A minibinder for an HxlR-type helix-turn-helix protein

We start with a helical minibinder of 93 residues, which sits with its third and fourth helices against an HTH hxlR-type domain-containing protein from Bacteroidota.

Here is the target: MQEDKIEICPCQEAMDLMSGKWTMTIINTLMTGKMRFKVLERSIPGINTRMLVKELKQLEKTGVLIRTAYATVPPTVEYVLSEKGISLTPVLIAVQEWALKNIHTNNI

And here is the starting design: MSLEEEFFSIFDELMNNFGFKEEKESYKKIFEEMVEGIASVEAFLKVIRKIAEIHDERGQDETELPFRITLQRLLKAFIRLFVEKLEEAEANQ

Backbone model:
């Protein structure tokens, strides 16, 4: 019977989706609209090409962003948040609110 | 500098440097109402995406990166201001 297993918490499922080092930063950067790969890379201080490629592939796989390749010379690739990705906005804002109050303060 | 002053300083930069001088006063009114009324970050993002769409239609490739960085700075400033306003509203209950 499948009911023997402990059910995974929905919070854990959401956290797994956002678990990469750069995942929330990439989503936050794309909140202002679509970007070409090079613009996105240069918009995120400290990221390198290899890490950005890896994170973008994972985010595409989970349906959070949409990758569109245009047959230009050279090829143009753009990234934009999907409807699923945009629906994460309240979650990411709540995380940022919490961090501003609890991590960036001088609380005793 | 207050968070509101910082926000509008970045707003001025966005409007003056990226082809929005004629629209500046209209957008200023919109953002003043959002800041005063504690508009949601989602409502703010809808306006920002519209500005980005207009910029893309104008085809200003040479300024695309500075434009996007300025938009991100504006978003960050708005989120900080939004949090400040929410904390003030909570303290007054």
């Amino acid at each position: 019977m499948q009911e023997d297993k402990i059910e995974i918490c929905p919070c854990q499922e959401a956290m797994d989706l956002m678990s990469g080092k750069w995942t929330m930063t990439i989503i936050n950067t794309l909140m202002t609209g679509k970007m070409r790969f090079k613009v996105l890379e240069r918009s995120i201080p400290g990221i390198n090409t290899r890490m950005l490629v890896k994170e973008l592939k994972q985010l595409e796989k989970t349906g959070v962003l949409i990758r569109t390749a245009y047959a230009t010379v050279p090829p143009t690739v753009e990234y934009v948040l999907s409807e699923k990705g945009i629906s994460l906005t309240p979650v990411l804002i709540a995380v940022q609110e919490w961090a501003l109050k609890n991590i960036h303060t001088n609380n005793i | 500098m207050s968070l509101e002053e910082e926000f509008f300083s970045i707003f001025d930069e966005l409007m003056n440097n990226f082809g929005f001088k004629e629209e500046k006063e209209s957008y200023k009114k919109i953002f003043e109402e959002m800041v005063e009324g504690i508009a949601s970050v989602e409502a703010f993002l809808k306006v920002i995406r519209k500005i980005a769409e207009i910029h893309d239609e104008r085809g200003q490739d040479e300024t695309e990166l500075p434009f996007r960085i300025t938009l991100q700075r504006l978003l960050k400033a708005f989120i900080r201001l939004f949090v400040e306003k929410l904390e003030e509203a909570e303290a007054n209950q």

Every structure we discuss is predicted, and every verdict on binding comes from scoring the modelled interface, so nothing is measured.

On helix 3, binder V41 rests on target I93, and binder E42 on target T89 and P90. Binder L45 lies against target M31, whose backbone takes a hydrogen bond from binder R49. The binder's I48, L71 and L75 gather around target T32, while binder R68 hydrogen-bonds to that threonine's backbone and stretches over target M35 and V39. At one end of helix 4, binder E64 forms a salt bridge with target R36, and binder L65 leans on target R42. Toward the other end, binder V83 meets target E97 and L100. Each round changes the best design so far, which we call the baseline, and is compared with it.

1. We begin with I48→A on helix 3, and the predicted effect is strongly negative. The isoleucine lies against target T32, and alanine offers only a methyl group in its place. Lost packing is a plausible cause in this setting, but the variant cannot be placed reliably on the target, so we have no new contacts to inspect.

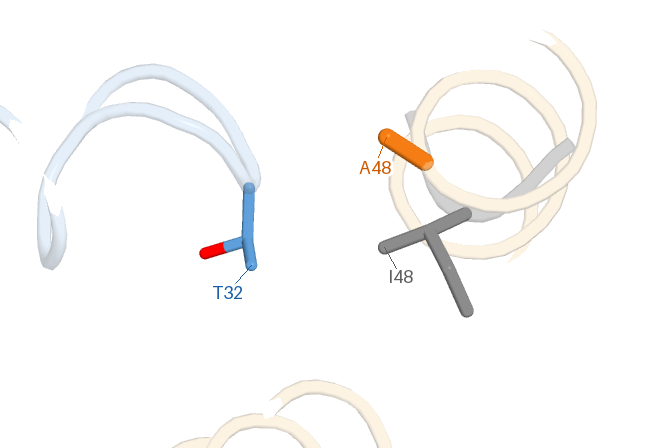
Binder I48→A beside target T32, overlaid on the baseline pose, with the old side chain in gray, the new one in orange and target residues in blue. In every panel, a dashed line is a polar contact in that particular model; the description keeps to bonds found in a majority of the models.

2. The pair R49→T/L65→W is inferior by the score. In the baseline, binder R49 reaches the backbone of target M31, and binder L65 touches target R42. Threonine is probably too short for that hydrogen bond, and tryptophan is much bulkier than leucine. With no dependable pose, this round cannot divide the blame.

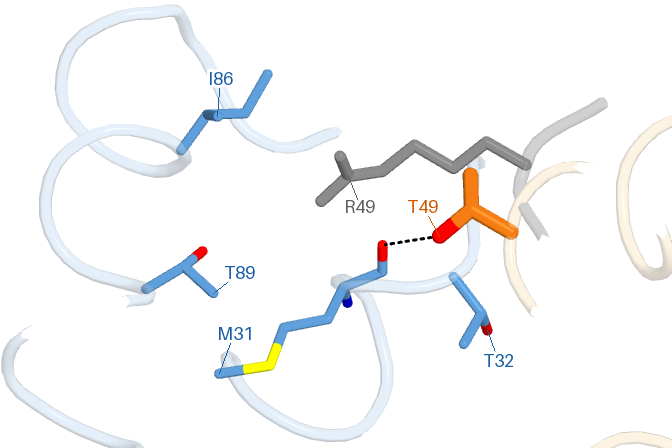
Binder R49→T with target M31, T32, I86 and T89.

3. The calculation heavily disfavors L45→M/L71→Y. These leucines, on helices 3 and 4, cover the neighboring target residues M31 and T32. A flexible methionine or a large tyrosine might spoil that fit, although the changes come together and the resulting arrangement is uncertain.

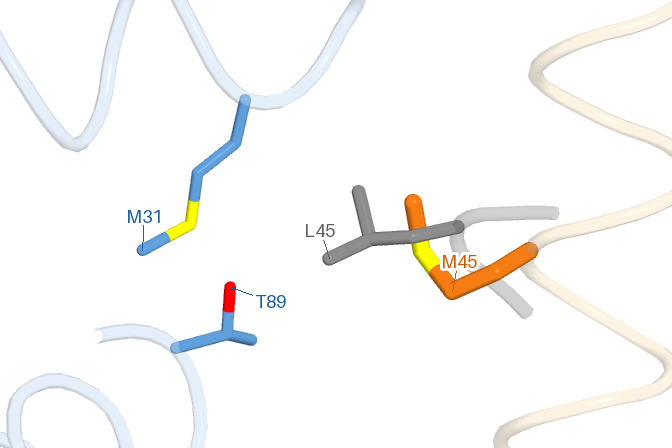
Binder L45→M, overlaid on the baseline pose, with target M31 and T89.

4. With D56→Y/L65→Y, the predicted effect is about neutral. Binder D56, on helix 3, only grazes target K34, whereas tyrosine lies against target K34 and E78 and hydrogen-bonds to the latter. Binder Y65 keeps the leucine's contact with target R42. Elsewhere, binder R49 adds contacts with target T32 and T89, and binder I79 with target L100, but binder I48 and L75 leave target T32. The gains and losses may cancel, and the baseline stays.

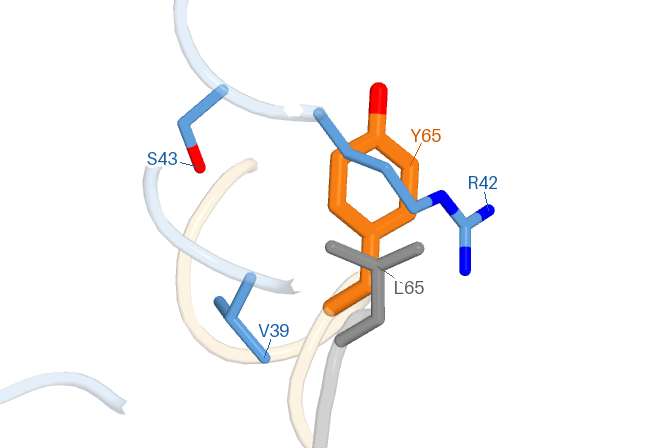
Binder L65→Y with target V39, R42 and S43.

5. Next comes E42→P/D56→T, which is far inferior by the score. Binder E42 rests on target T89 and P90, while binder D56 hardly reaches target K34. Proline lacks the backbone hydrogen that a helix uses, and branched threonine is also a modest helix former. A disturbed helix 3 is a reasonable guess, with no trustworthy pose to confirm it.

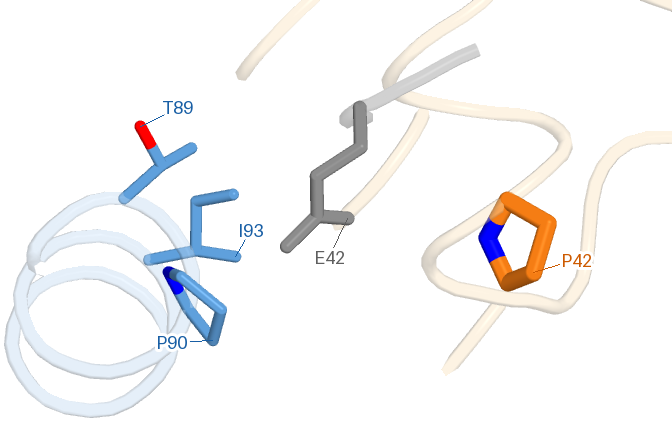
Binder E42→P, overlaid on the baseline pose, with target T89, P90 and I93.

6. On its own, R49→V is disfavored by the calculation. A valine side chain cannot donate the hydrogen bond that arginine gives the backbone of target M31, and the binder's placement becomes unclear. Together with the threonine of round 2, this suggests that the position benefits from a long donor.

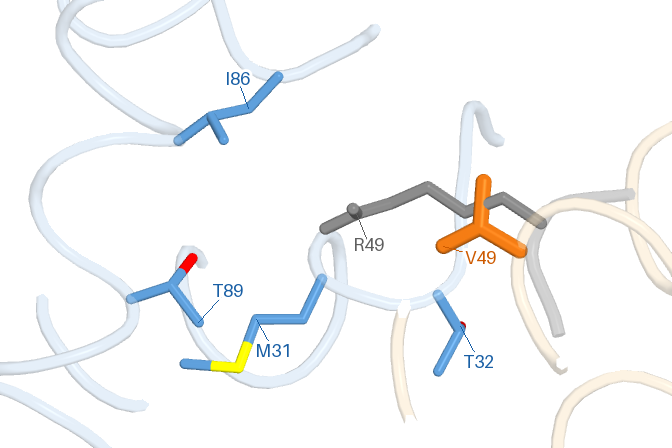
Binder R49→V with target M31, T32, I86 and T89.

7. For A52→S/E87→K, the predicted effect is large and negative. Binder A52 on helix 3 just brushes target T32, as binder E87 on helix 4 does target K101. Such light contacts do not explain the loss, and the variant has no clear pose. A hydroxyl in a tight space or repulsion between lysines could contribute.

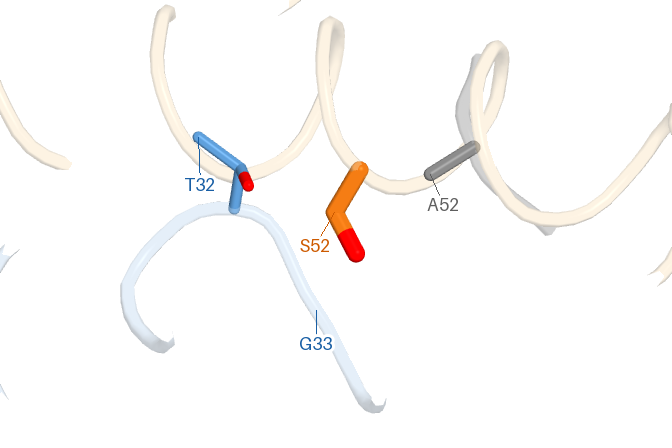
Binder A52→S, overlaid on the baseline pose, with target T32 and G33.

8. The single change L71→K scores as far inferior. Leucine gives target T32 a nonpolar surface to rest against. Lysine would bring a charge into that spot, where shedding water is probably costly, though the model offers no reliable arrangement to check.

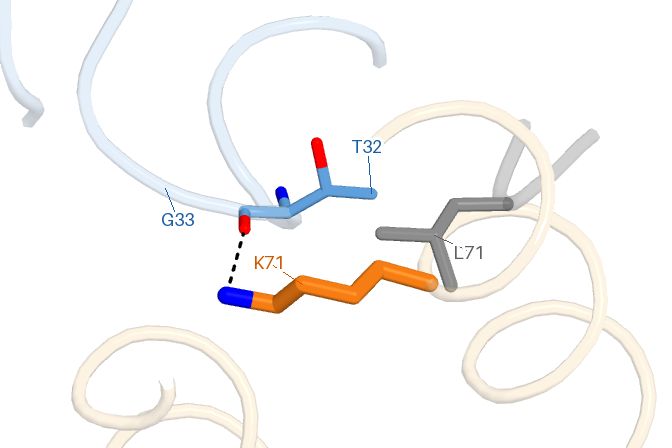
Binder L71→K with target T32 and G33.

9. Q72→N, on helix 4, leaves the score essentially level. The glutamine skims target T29, T32, M35 and S43. Asparagine, shorter by a carbon, hydrogen-bonds to target T32, and binder R49 also settles against that residue. The added contacts bring no clear advantage, so we keep the starting design.

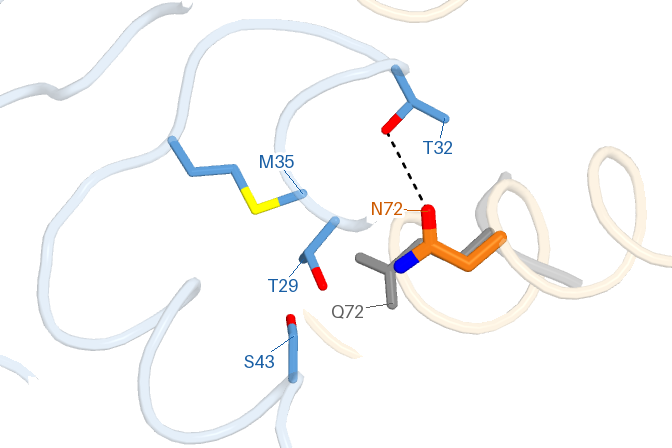
Binder Q72→N with target T29, T32, M35 and S43.

10. R68→L/L71→Y is strongly disfavored by the calculation. Leucine cannot reproduce the hydrogen bond from binder R68 to the backbone of target T32, and tyrosine adds bulk where binder L71 meets the same residue. No convincing pose emerges. As in round 3, the tyrosine has a companion change, so its own cost is unknown.

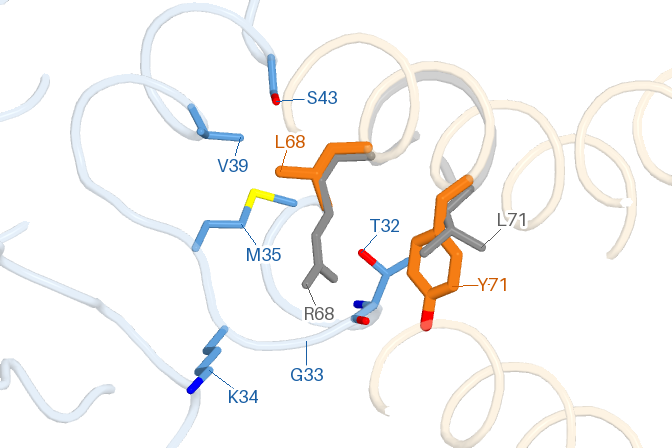
Binder R68→L/L71→Y, overlaid on the baseline pose, with target residues including T32, M35 and V39.

11. When we try R68→M/Q72→N, the predicted effect is sharply negative. The docking is unresolved, but the asparagine alone is neutral in round 9, which points to position 68 or to the combination. Methionine could plausibly still cover target M35 and V39, yet it has no donor for the backbone of target T32.

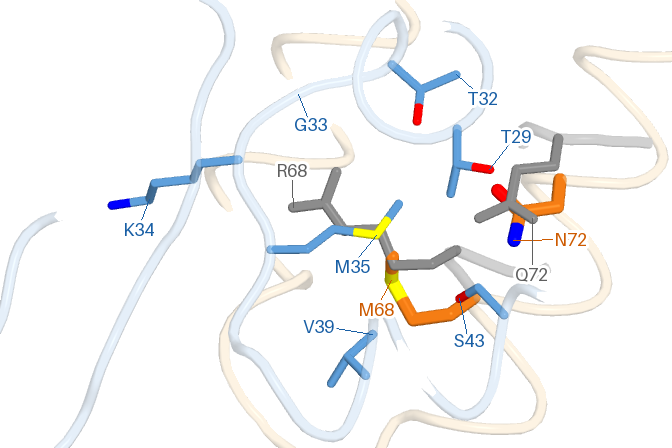
Binder R68→M/Q72→N, overlaid on the baseline pose, with target residues including T29, T32, M35 and V39.

12. By the score, L45→I/R68→E is greatly inferior. Isoleucine moves the branch point of the side chain that meets target M31. Glutamate puts a negatively charged acceptor where arginine donates to the backbone of target T32, which looks like a poor match. Either change may matter, and the new contacts cannot be assigned.

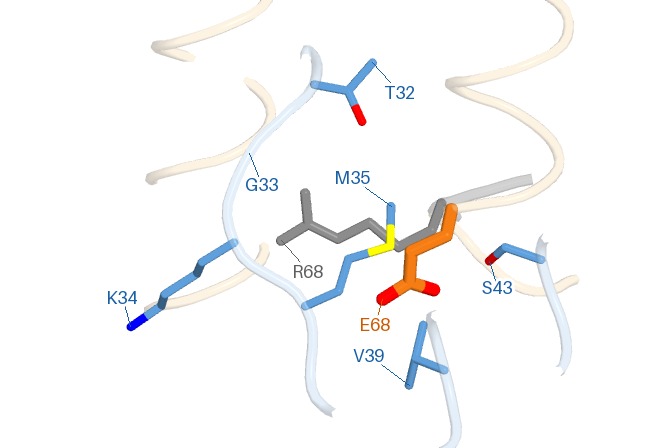
Binder R68→E, overlaid on the baseline pose, with target T32 through M35, V39 and S43.

13. F82→R, on helix 4, is strongly favored by the calculation. Phenylalanine scarcely reaches target E97, whereas arginine forms a salt bridge with it. Binder V83 also picks up target K101, while binder L75 loses its contact with target T32. This lone change earns the credit, probably because a long, positive side chain suits an acidic neighbor better than a nonpolar ring does. We carry R82 forward in the new baseline.

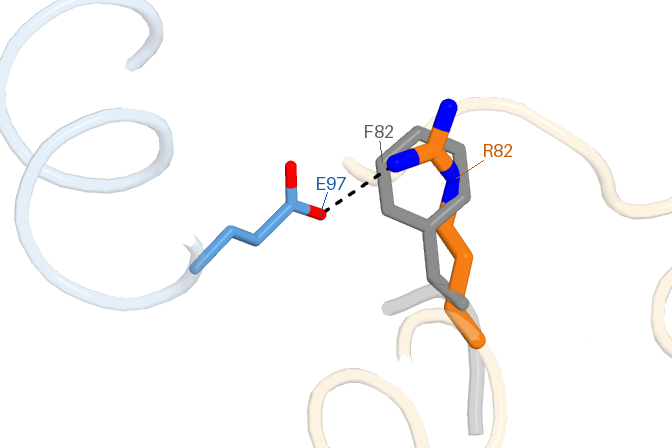
Binder F82→R with target E97.

14. Repeating Q72→N on this baseline has a roughly neutral predicted effect. In place of the glutamine's glancing contacts, asparagine hydrogen-bonds to target T32 and to the backbone of target T29. Binder R49 and L75 both gain packing against target T32. The contacts do not tell us why this brings no benefit, and the baseline keeps its glutamine.

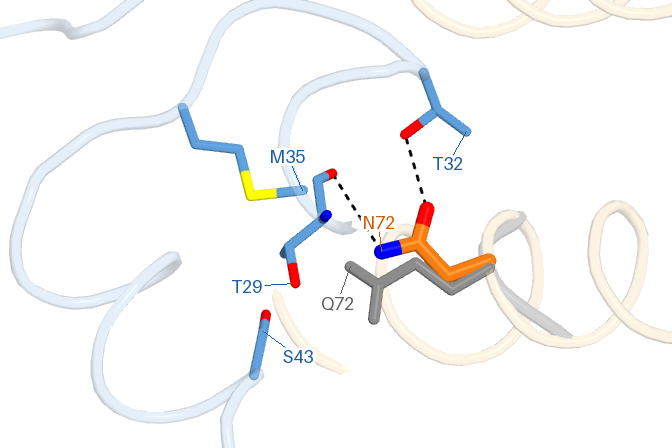
Binder Q72→N among target T29, T32, M35 and S43.

15. R68→T/V83→Y is inferior by the score. Threonine still touches target M35 and V39, but lacks the arginine's backbone hydrogen bond, which in this baseline goes to target K34. Tyrosine keeps target K101 while giving up the valine's contacts with target E97 and L100. Among other shifts, binder D56 gains a salt bridge with target K34 but approaches the like charge of target E78. Both changed positions lose something, so both may contribute.

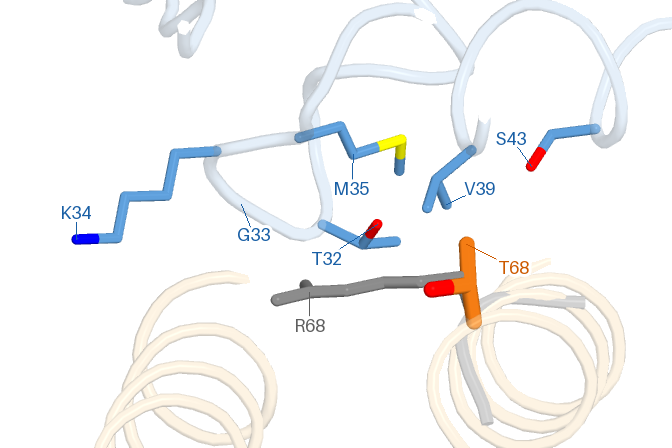
Binder R68→T with target T32 through M35, V39 and S43.

16. The calculation disfavors L65→E/E87→W. Binder E65 keeps the leucine's packing against target R42, adds a salt bridge to it and reaches target V39. At the far end of helix 4, however, the baseline's E87 rests on target K101, and tryptophan finds no lasting contact. That loss may outweigh the new charge pair, though neither change is tested alone.

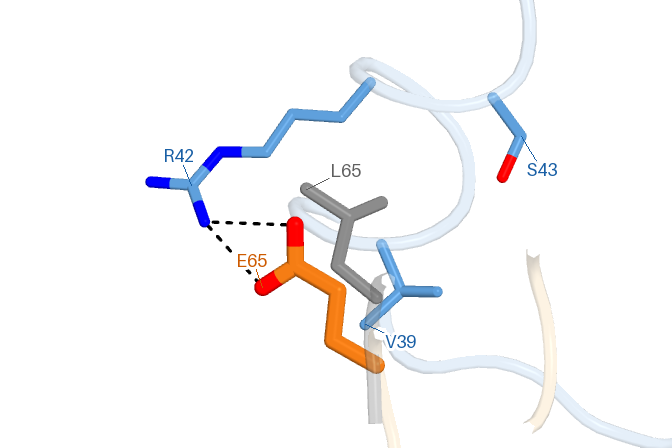
Binder L65→E with target V39, R42 and S43.

17. For I48→A/Q72→N, the predicted effect is positive. Alanine nearly lets go of target T32, while asparagine replaces the loose glutamine with hydrogen bonds to that residue and the backbone of target T29. Binder R49 gains packing on target T32, binder L65 reaches target V39, and binder D56 forms a salt bridge with target K34. Recall that the alanine alone is very costly in the starting design, and the asparagine alone is neutral. Perhaps the smaller side chains together let the helices settle differently, but alanine is never tried alone alongside binder R82, so that remains an inference. Both changes join the baseline.

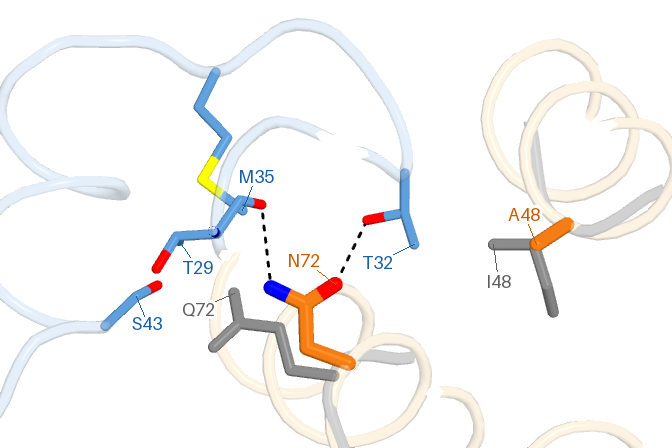
Binder I48→A/Q72→N with target T29, T32, M35 and S43.

18. L45→W/E87→D is heavily disfavored by the calculation. Tryptophan still lies against target M31, and aspartate turns the glutamate's packing on target K101 into a salt bridge. The losses appear elsewhere: binder D56 parts from target K34, and binder R68 loses its hydrogen bonds to target T32 and the backbone of G33. The large ring may push the binder away from this loop, although the pair does not isolate it. The baseline stands.

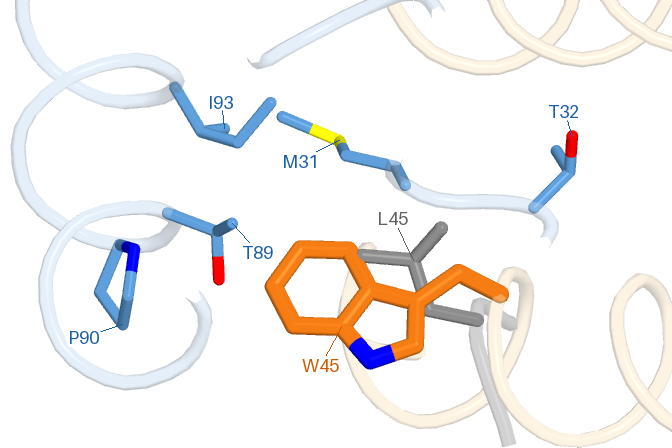
Binder L45→W with target M31, T32, T89, P90 and I93.

The best of the series is therefore the design from round 17, which carries I48→A/Q72→N/F82→R. It is far superior to the start by the score, and its interface is predicted with confidence.

Here is its sequence: MSLEEEFFSIFDELMNNFGFKEEKESYKKIFEEMVEGIASVEAFLKVARKIAEIHDERGQDETELPFRITLNRLLKAFIRLRVEKLEEAEANQ

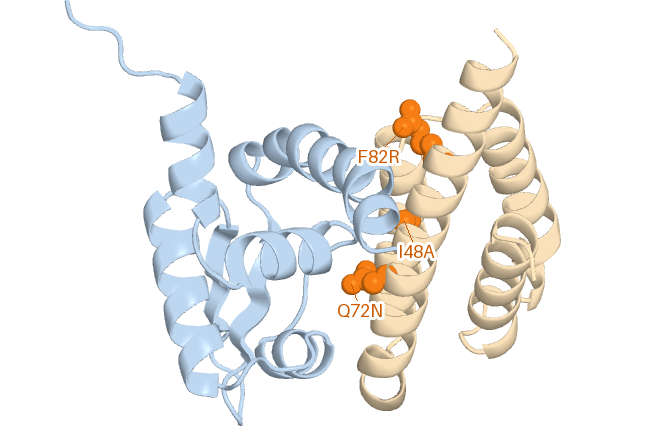
The whole final complex, with the target in pale blue, the binder in pale orange and the side chains of I48→A/Q72→N/F82→R as orange spheres.

So what does this target want? The predictions favor a binder that hydrogen-bonds to the target's backbone between T29 and K34 and surrounds M31 and T32 with moderately sized nonpolar groups. On the binder, that means arginines at 49 and 68 and leucines at 45, 71 and 75. Asparagine at 72 is favored together with alanine at 48, in a design that already has arginine at 82. That arginine, facing target E97, is the clearest single gain in predicted binding. Around these, the final model has binder V41 on target I93 and binder V83 on target E97 and L100, while the binder's acidic D56, E64 and E90 pair with target K34, R36 and K101, respectively.

The predictions argue against replacing the binder's long donors at 49 and 68, putting lysine at 71, or trimming 48 alone in the starting design. With less certainty, because these come in pairs, they also discourage proline in helix 3, large aromatics at 45, 71 or 83, and replacing the glutamate at 87. A new hydrogen bond or salt bridge does not by itself ensure better predicted binding, so judge each change by what happens across the whole interface.